# Mutating an antibody Fv against a DUF4911 protein

The target was a DUF4911 domain-containing protein from a Deltaproteobacteria bacterium.

Target sequence: MRETVTVHVRIPRREIAYFNFLLESYEGLASVSTLDPKEGVLELQVPPELMGELEAFLSGLREEIPLELLEVEPPQAP

Starting Fv, numbered sequentially along each chain: VH: QVQLQESGAEVMKPGASVKISCKATGYTIKKYTTEWMKQRPGGGLEYIGEIDASFGRTYYNEKFKGKATFTADTSSNTAYMQLSSLTSEDSAVYYCARGLLTIEYWGQGTTLTVSS VL: DIELTQSPATLSVTPGDSVSLSCRASQSVDVFLHWYQQKSHEPPRLLIKYVSVLQSGIPSRFSGSGSGTDFTLSINSVETEDFGMYFCGQGLSTPITFGGGTKLEIK

Co-folded model of the target and the binder:
Amino acid sequence: MRETVTVHVRIPRREIAYFNFLLESYEGLASVSTLDPKEGVLELQVPPELMGELEAFLSGLREEIPLELLEVEPPQAP
Amino acid sequence: QVQLQESGAEVMKPGASVKISCKATGYTIKKYTTEWMKQRPGGGLEYIGEIDASFGRTYYNEKFKGKATFTADTSSNTAYMQLSSLTSEDSAVYYCARGLLTIEYWGQGTTLTVSS
Amino acid sequence: DIELTQSPATLSVTPGDSVSLSCRASQSVDVFLHWYQQKSHEPPRLLIKYVSVLQSGIPSRFSGSGSGTDFTLSINSVETEDFGMYFCGQGLSTPITFGGGTKLEIK
């Protein structure tokens, strides 16, 4: 049974700490891990019912920093 | 209130080009992607592609490469799709929509009729 | 391309009936399955995103379920404004694809 949706984003390396700090203020929205620190690729795990909130968070952040939505991966990759 | 207003219906001759506009209100097109869809008579929906105005990035479904071209004007908050070398197979309703993670709000649609 | 197959093609029901619409994907789309409603002469509108999450403003009589390749849109006690076309769409794999639709019509 799946509990989260996986989303990948790319941001400038210098913004990773800022991104993590901002995301932390949205208690329970998503967990984040860094997949590629050199390229600034982050992995987000989001409950499906909160995808709308994640979209609002990402769209708001796109006014401040370059944020690119990458391919989405299923949580159950082999 | 989020709205996407498309340009009006077009009647075109084969071989011509048309440019459909999609003016967004209630949000800034730089914050989202603009998605484009085609709906044939009979109801089928096809995804044409998208433009991310923040990065100038486009994606085109392989079926529409060379047919569709996306641009955006952030100062007027308007996205555009140009369809070239029109044929009768291009007759359809064309929608723009706001995206990022989901295709959420759709424009009213632009009916394109290509006839000789 | 991921093919989405909707069934039945047409459902004829009386207001007050409860119905279920099926969408099957040719390969797993995980939770990236969305449902759209299109009434006559209107654009599609998003009803349900990520299988089961109602879009803001959508009545609670709509619900979604399923996983992987098999998905269901349910309408509990159909109202007269619910008649129209229903499409599923997948957002996992590019190109984004849509099902052929189910027409919900009055019996």
């Amino acid at each position: 049974m799946r509990e989260t949706v996986t989303v990948h984003v790319r941001i400038p390396r210098r913004e990773i700490a800022y991104f993590n700090f901002l995301l932390e203020s949205y208690e329970g929205l998503a967990s984040v891990s860094t997949l590629d620190p050199k390229e600034g690729v982050l992995e987000l795990q989001v409950p499906p019912e909160l995808m709308g909130e994640l979209e609002a968070f990402l769209s708001g952040l796109r006014e401040e920093i370059p944020l690119e939505l990458l391919e989405v991966e299923p949580p159950q990759a082999p | 209130q989020v709205q996407l207003q498309e340009s009006g219906a077009e009647v075109m001759k084969p071989g011509a080009s048309v440019k459909i506009s999609c003016k967004a209100t209630g949000y800034t097109i730089k914050k989202y992607t603009t998605e484009w869809m085609k709906q044939r008579p009979g109801g089928g929906l096809e995804y044409i592609g998208e433009i991310d105005a923040s990065f100038g990035r486009t994606y085109y479904n392989e079926k529409f490469k060379g047919k569709a071209t996306f641009t955006a004007d952030t100062s007027s908050n308007t996205a555009y799709m140009q369809l070239s070398s029109l044929t009768s197979e291009d007759s359809a309703v064309y929608y723009c929509a706001r995206g990022l993670l989901t295709i959420e709000y759709w424009g009213q649609g632009t009916t394109l009729t290509v006839s000789s | 391309d991921i093919e989405l197959t909707q069934s039945p093609a047409t459902l004829s029901v009386t207001p007050g009936d409860s119905v279920s619409l099926s969408c099957r994907a040719s390969q797993s789309v995980d939770v990236f399955l969305h449902w759209y409603q299109q009434k006559s002469h209107e654009p599609p509108r998003l009803l349900i995103k990520y299988v089961s999450v109602l879009q803001s403003g959508i009545p609670s009589r709509f619900s979604g379920s399923g996983s992987g390749t098999d998905f269901t849109l349910s309408i509990n006690s159909v109202e007269t404004e619910d008649f129209g076309m229903y499409f599923c769409g997948q957002g996992l794999s590019t190109p984004i694809t849509f099902g052929g639709g189910t027409k919900l019509e009055i019996k």

All structures and binding effects described here were computed rather than measured.

## Variant 1

Heavy-chain Leu101→Ser/light-chain Asp30→His decreased predicted affinity relative to the starting design. In CDR-H3, Leu101 had rested against target Met51, Glu55 and Leu69, while Asp30 in CDR-L1 formed a salt bridge with target Arg2. The variant could not be placed reliably, and losing either the hydrophobic bulk or the charge might explain why.

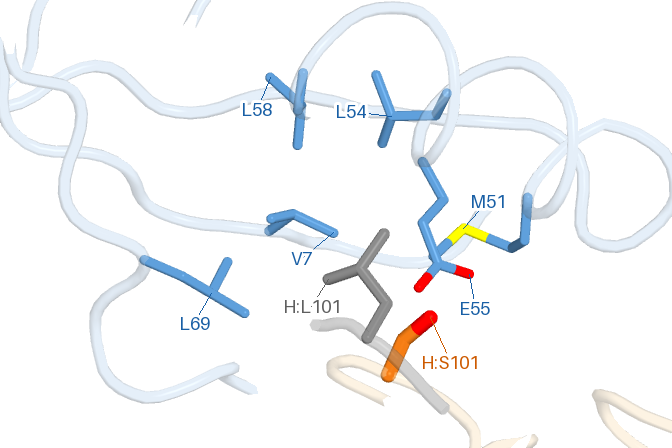
Heavy-chain Leu101→Ser overlaid on the earlier pose near target Met51, Glu55 and Leu69, with the old side chain gray, the new one orange and target residues blue. Throughout, dashed lines are the polar contacts of just the one model drawn; the text goes by what most predictions agree on, which may be fewer bonds.

## Variant 2

Light-chain Tyr50→Ile was computed to be negative for binding against the current lead, still the starting design. This CDR-L2 tyrosine had lain against target Met51, and no dependable pose emerged without it. A branched side chain may substitute poorly for a flat ring beside methionine.

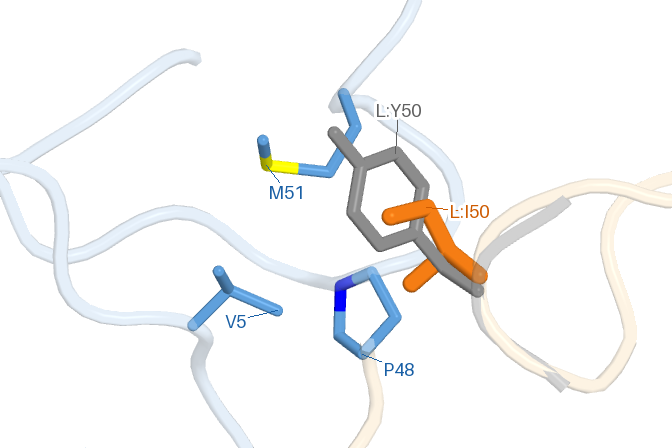
Light-chain Tyr50→Ile overlaid on the earlier pose near target Val5, Pro48 and Met51.

## Variant 3

Heavy-chain Ser54→Gln/Thr102→Ser was predicted to be favorable for binding and became the current lead. Ser54 in CDR-H2 had only grazed target Arg62. The longer glutamine packed against it and hydrogen-bonded to the backbone of target Arg62 and Leu67. Ser102 kept threonine's hydrogen bond to target Glu55. Glutamine's reach was the likelier benefit, although this pair could not separate the effects.

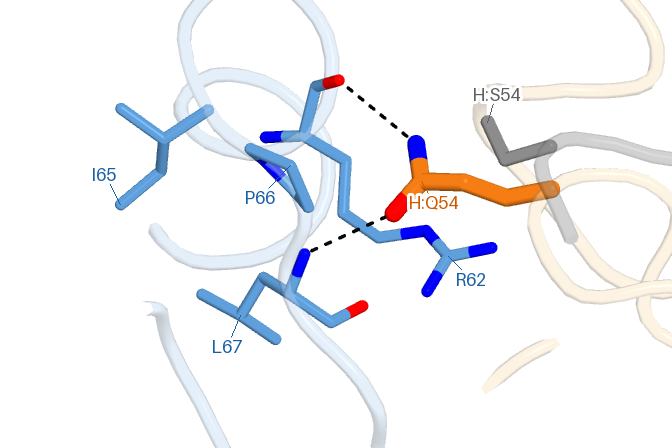
Heavy-chain Ser54→Gln beside target Arg62, Pro66 and Leu67.

## Variant 4

After heavy-chain Phe55→His/light-chain Tyr50→Phe, modelled binding deteriorated relative to the current lead. Phe55 in CDR-H2 had covered the target's Pro66–Glu68 loop, but the smaller, more polar histidine missed Pro66. Phe50 still met target Met51 and added Gly52, while heavy-chain Leu101 lost Met51. Either mutation could have been responsible.

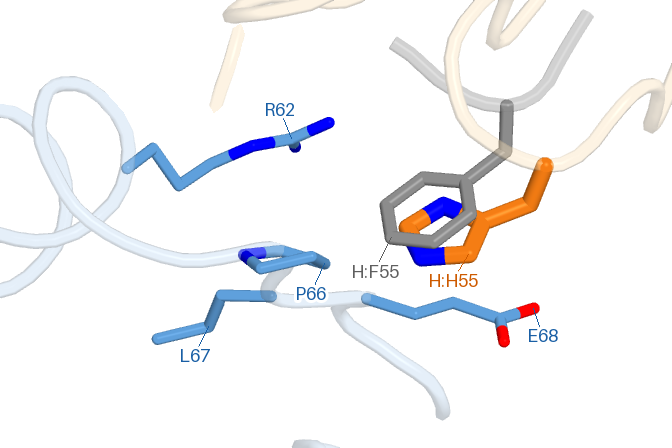
Heavy-chain Phe55→His beside target Pro66, Leu67 and Glu68.

## Variant 5

With heavy-chain Leu101→Asn/light-chain Tyr50→Leu included, the binder was predicted to fall far short of the current lead. Both original residues had touched target Met51, and the new pose was uncertain. Placing a polar amide at a largely hydrophobic patch while removing the nearby ring plausibly disrupted the fit.

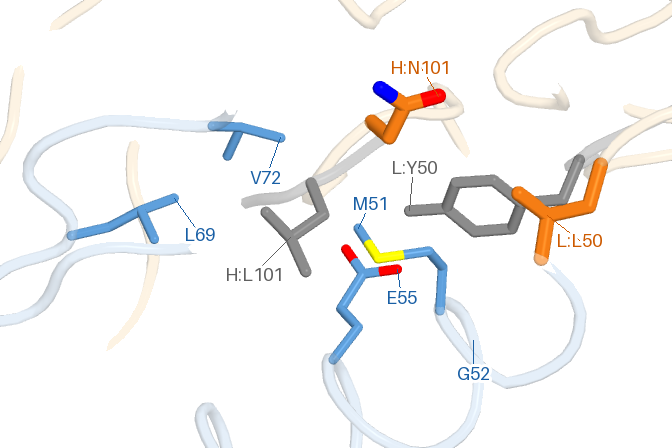
Heavy-chain Leu101→Asn/light-chain Tyr50→Leu overlaid on the earlier pose near target Met51, Glu55 and Leu69.

## Variant 6

Heavy-chain Gln54→Gly/light-chain Val51→Ala lowered predicted affinity relative to the current lead. Glycine gave up the hydrogen bonds to the target backbone, and heavy-chain Lys31 lost its salt bridge to target Glu63. Light-chain position 51 made no lasting contact in either form, which pointed toward the missing glutamine without proving it.

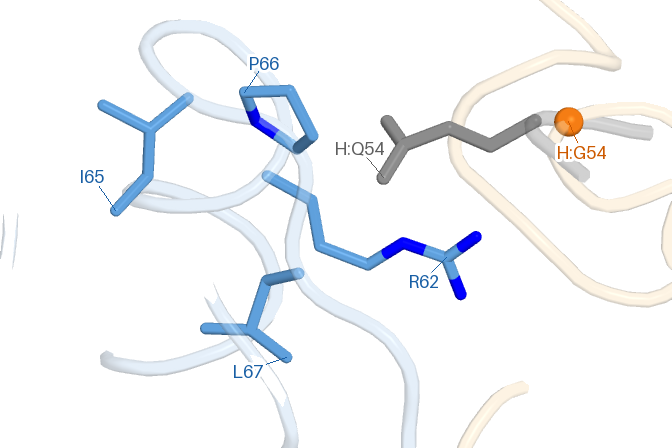
Heavy-chain Gln54→Gly beside target Arg62 and Leu67.

## Variant 7

Against the current lead, heavy-chain Leu101→Phe was computed to be negative for binding. The ring kept leucine's partners and also reached target Leu58 and Val72. However, CDR-H1 contacts rearranged: heavy-chain Lys30 lost its backbone hydrogen bond to target Arg62, and Lys31 its bridge to target Glu63. Extra bulk may have shifted the binder, offsetting the added packing.

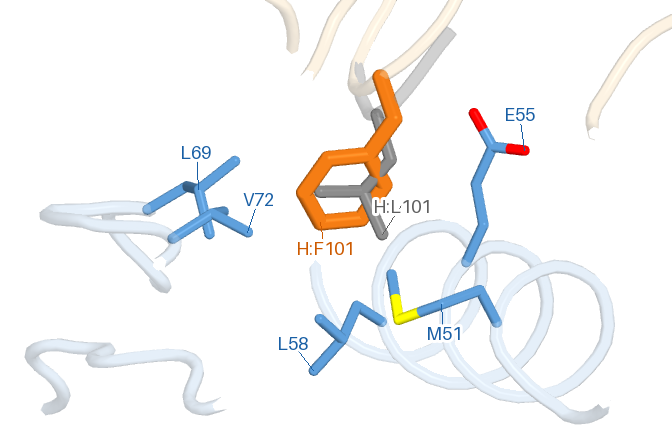
Heavy-chain Leu101→Phe among target Met51, Glu55, Leu58, Leu69 and Val72.

## Variant 8

Heavy-chain Ser102→Leu/light-chain Ser93→Arg was favorable for predicted binding, and both mutations joined the current lead. Leu102 surrendered the hydrogen bond to target Glu55. In CDR-L3, where serine had made no steady contact, Arg93 brushed target Glu71 and Pro74. Positive charge might suit this acidic stretch, but such light contacts did not explain the gain.

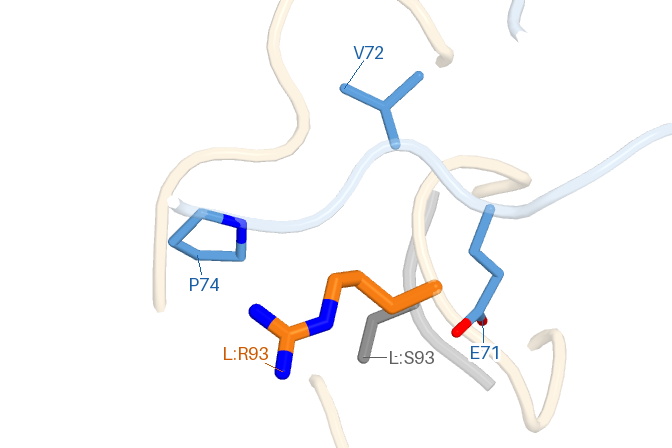
Light-chain Ser93→Arg near target Glu71, Val72 and Pro74, with the old binder overlaid on the new pose.

## Variant 9

Modelled binding deteriorated sharply from the current lead after light-chain Asp30→Ser. Asp30 had no stable target contact in that lead, and serine only skimmed target Val5, Pro74 and Pro75. Contacts left the large drop unexplained, although the earlier bridge to target Arg2 suggested a role for the negative charge.

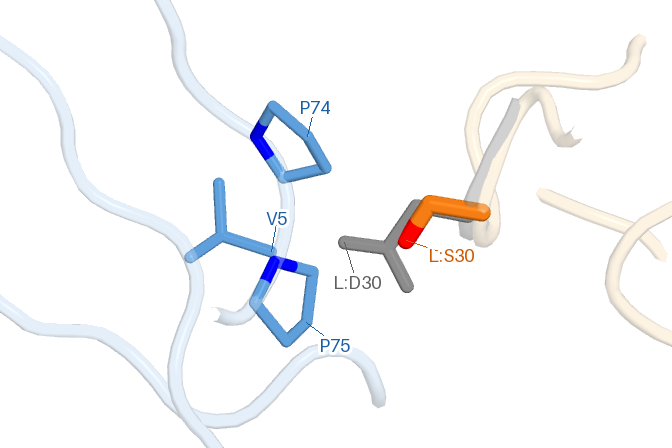
Light-chain Asp30→Ser near target Val5, Pro74 and Pro75, with the old binder overlaid on the new pose.

## Variant 10

A binder carrying heavy-chain Leu100→Phe/light-chain Leu92→Arg was expected to trail the current lead badly. Leu100 in CDR-H3 had nestled against target Glu55, Ser59, Arg62 and Leu69; phenylalanine traded Glu55 for Leu58. Arg92 turned a glancing contact with target Val72 into a backbone hydrogen bond. Poor fit of either larger side chain may have outweighed that bond.

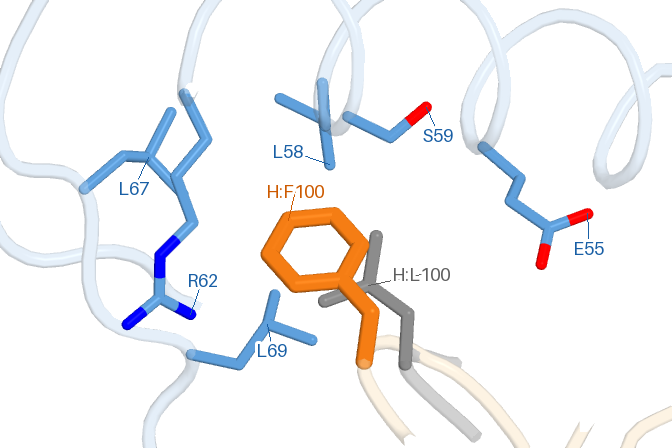
Heavy-chain Leu100→Phe among target Glu55, Leu58, Ser59, Arg62 and Leu69.

## Variant 11

Heavy-chain Arg57→Glu/Leu100→Tyr left predicted affinity far below the current lead's. Arg57 in CDR-H2 had formed a salt bridge with target Glu68, and the variant yielded no trustworthy pose. Charge reversal could have introduced repulsion, while another ring at position 100 may have crowded the target helix.

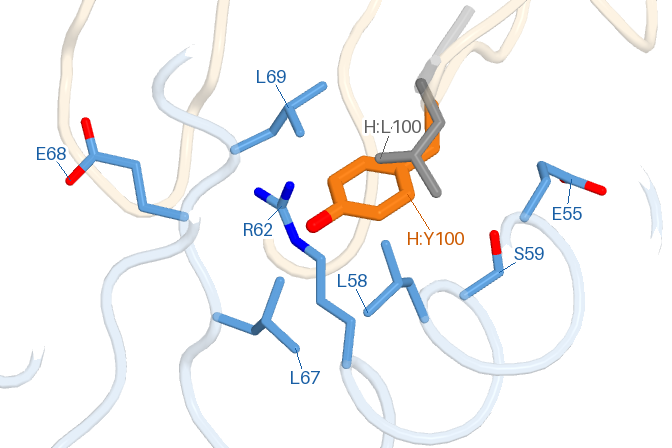
Heavy-chain Leu100→Tyr near target Glu55, Ser59, Arg62 and Leu69.

## Variant 12

Heavy-chain Tyr32→Pro was computed to be strongly negative for binding against the current lead. Tyrosine had leaned on target Glu55 and Ser59 and hydrogen-bonded to Ser59. Proline offers neither an aromatic face nor a hydroxyl and might also distort CDR-H1, consistent with the unresolved binding mode.

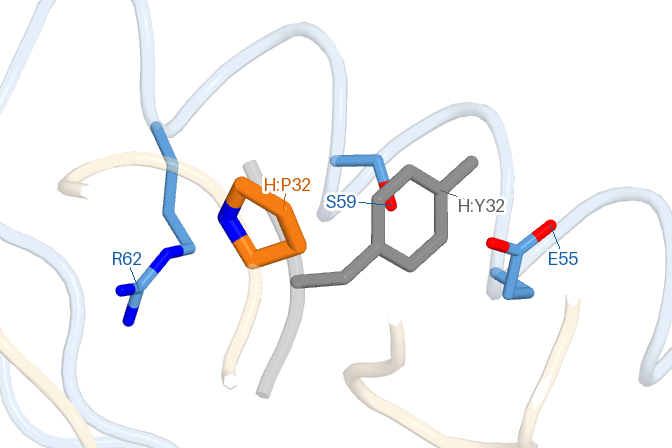
Heavy-chain Tyr32→Pro near target Glu55, Ser59 and Arg62.

## Variant 13

Heavy-chain Lys31→Tyr/Leu101→Gly was predicted to be highly unfavorable relative to the current lead. Lys31 had paired with target Glu63, while Leu101 touched target Met51, Leu54, Glu55 and Leu69. No convincing complex formed in the prediction, perhaps because a salt bridge and a hydrophobic anchor were removed together.

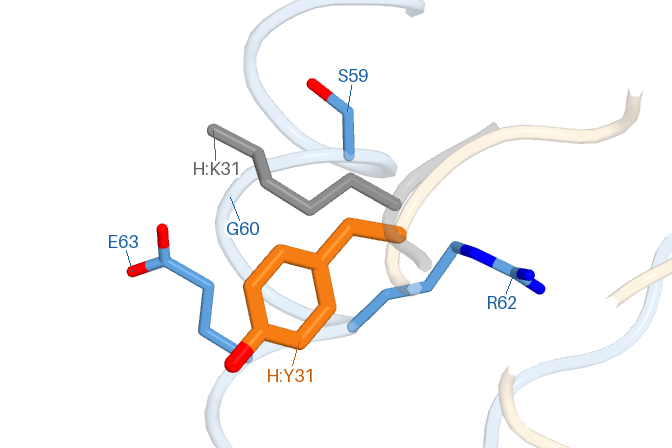
Heavy-chain Lys31→Tyr overlaid on the earlier pose near target Ser59, Arg62 and Glu63.

## Variant 14

After heavy-chain Gln54→Gly/Arg57→Lys, modelled binding fell far below the current lead's. Lysine preserved the bridge to target Glu68, whereas glycine again lost the hydrogen bonds to the backbone of target Arg62 and Leu67. This strengthened the case for glutamine, though the steeper decline left room for a cost from lysine.

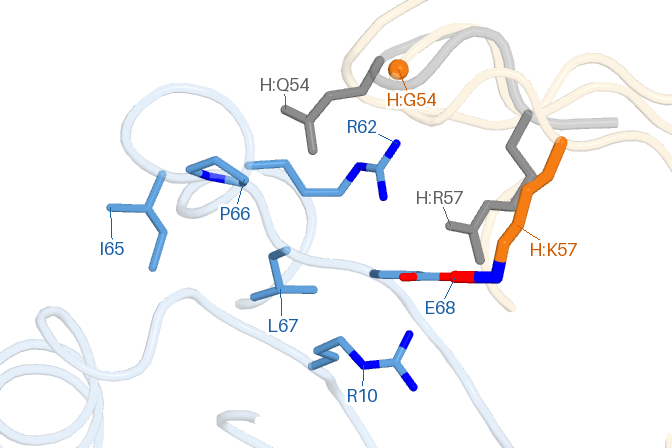
Heavy-chain Gln54→Gly/Arg57→Lys beside target Arg10, Arg62, Leu67 and Glu68.

## Variant 15

With light-chain Phe32→Leu included, the binder was predicted to outbind the current lead, and replaced it. The CDR-L1 phenylalanine had pressed against target Val5, which leucine scarcely reached. Meanwhile, light-chain Arg93 gained a salt bridge to target Glu71 and a hydrogen bond to the backbone of target Val72. The smaller residue may have let CDR-L3 settle into place.

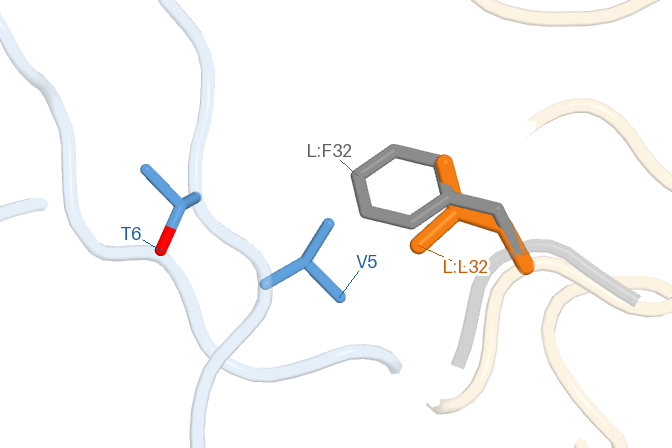
Light-chain Phe32→Leu beside target Val5 and Thr6.

## Variant 16

Heavy-chain Asp52→Glu/Arg98→Met greatly decreased predicted affinity relative to the current lead. Asp52 in CDR-H2 had formed a salt bridge with target Arg62, and Arg98 in CDR-H3 another with target Glu55. The variant's placement was unreliable. Methionine removed a charge, and the longer glutamate may have misplaced one.

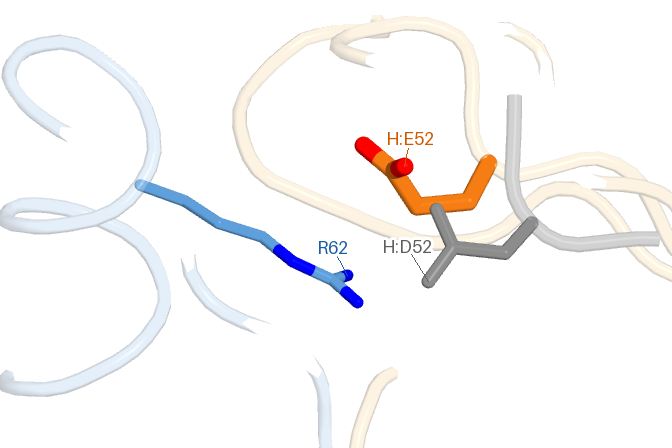
Heavy-chain Asp52→Glu beside target Arg62.

## What the predictions favor

The best design was variant 15, carrying heavy-chain Ser54→Gln/Thr102→Leu and light-chain Phe32→Leu/Ser93→Arg. It was predicted to bind far better than the starting design, with a confidently modelled interface.

Final sequence: VH: QVQLQESGAEVMKPGASVKISCKATGYTIKKYTTEWMKQRPGGGLEYIGEIDAQFGRTYYNEKFKGKATFTADTSSNTAYMQLSSLTSEDSAVYYCARGLLLIEYWGQGTTLTVSS VL: DIELTQSPATLSVTPGDSVSLSCRASQSVDVLLHWYQQKSHEPPRLLIKYVSVLQSGIPSRFSGSGSGTDFTLSINSVETEDFGMYFCGQGLRTPITFGGGTKLEIK

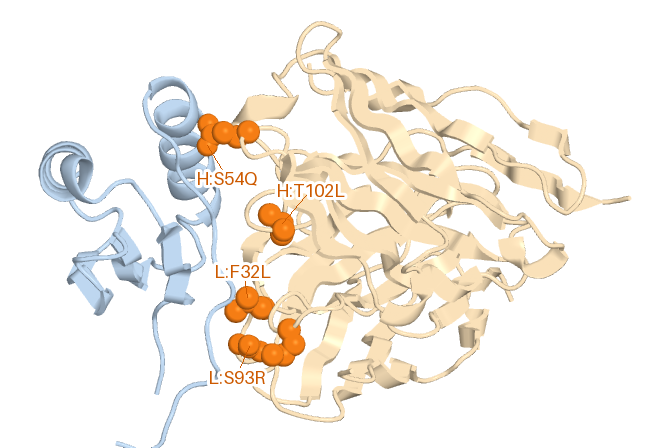
The final complex, with the target pale blue, the binder pale orange and side chains that differ from the start as orange spheres.

The predictions favor medium-sized hydrophobic side chains at heavy-chain Leu100 and Leu101, against the target's Met51–Arg62 helix and Leu69. Around them, they favor rings at heavy-chain Tyr32 over target Ser59, heavy-chain Phe55 over target Pro66, and light-chain Tyr50 beside target Met51.

The preferred polar contacts pair heavy-chain Lys31, Asp52, Arg57 and Arg98 with target Glu63, Arg62, Glu68 and Glu55, respectively, while heavy-chain Gln54 reaches the target backbone. Light-chain Asp30 and Arg93 complement target Arg2 and Glu71, with leucine preferred to phenylalanine at light-chain position 32.

The predictions argue against aromatic residues at heavy-chain 100 or 101, small or polar ones at 101, glycine at 54, proline at heavy-chain 32, and disturbing the charge pairs. Much of this evidence came from paired mutations, so it is firmest for heavy-chain 32 and 101 and light-chain 30, 32 and 50, which were each changed alone.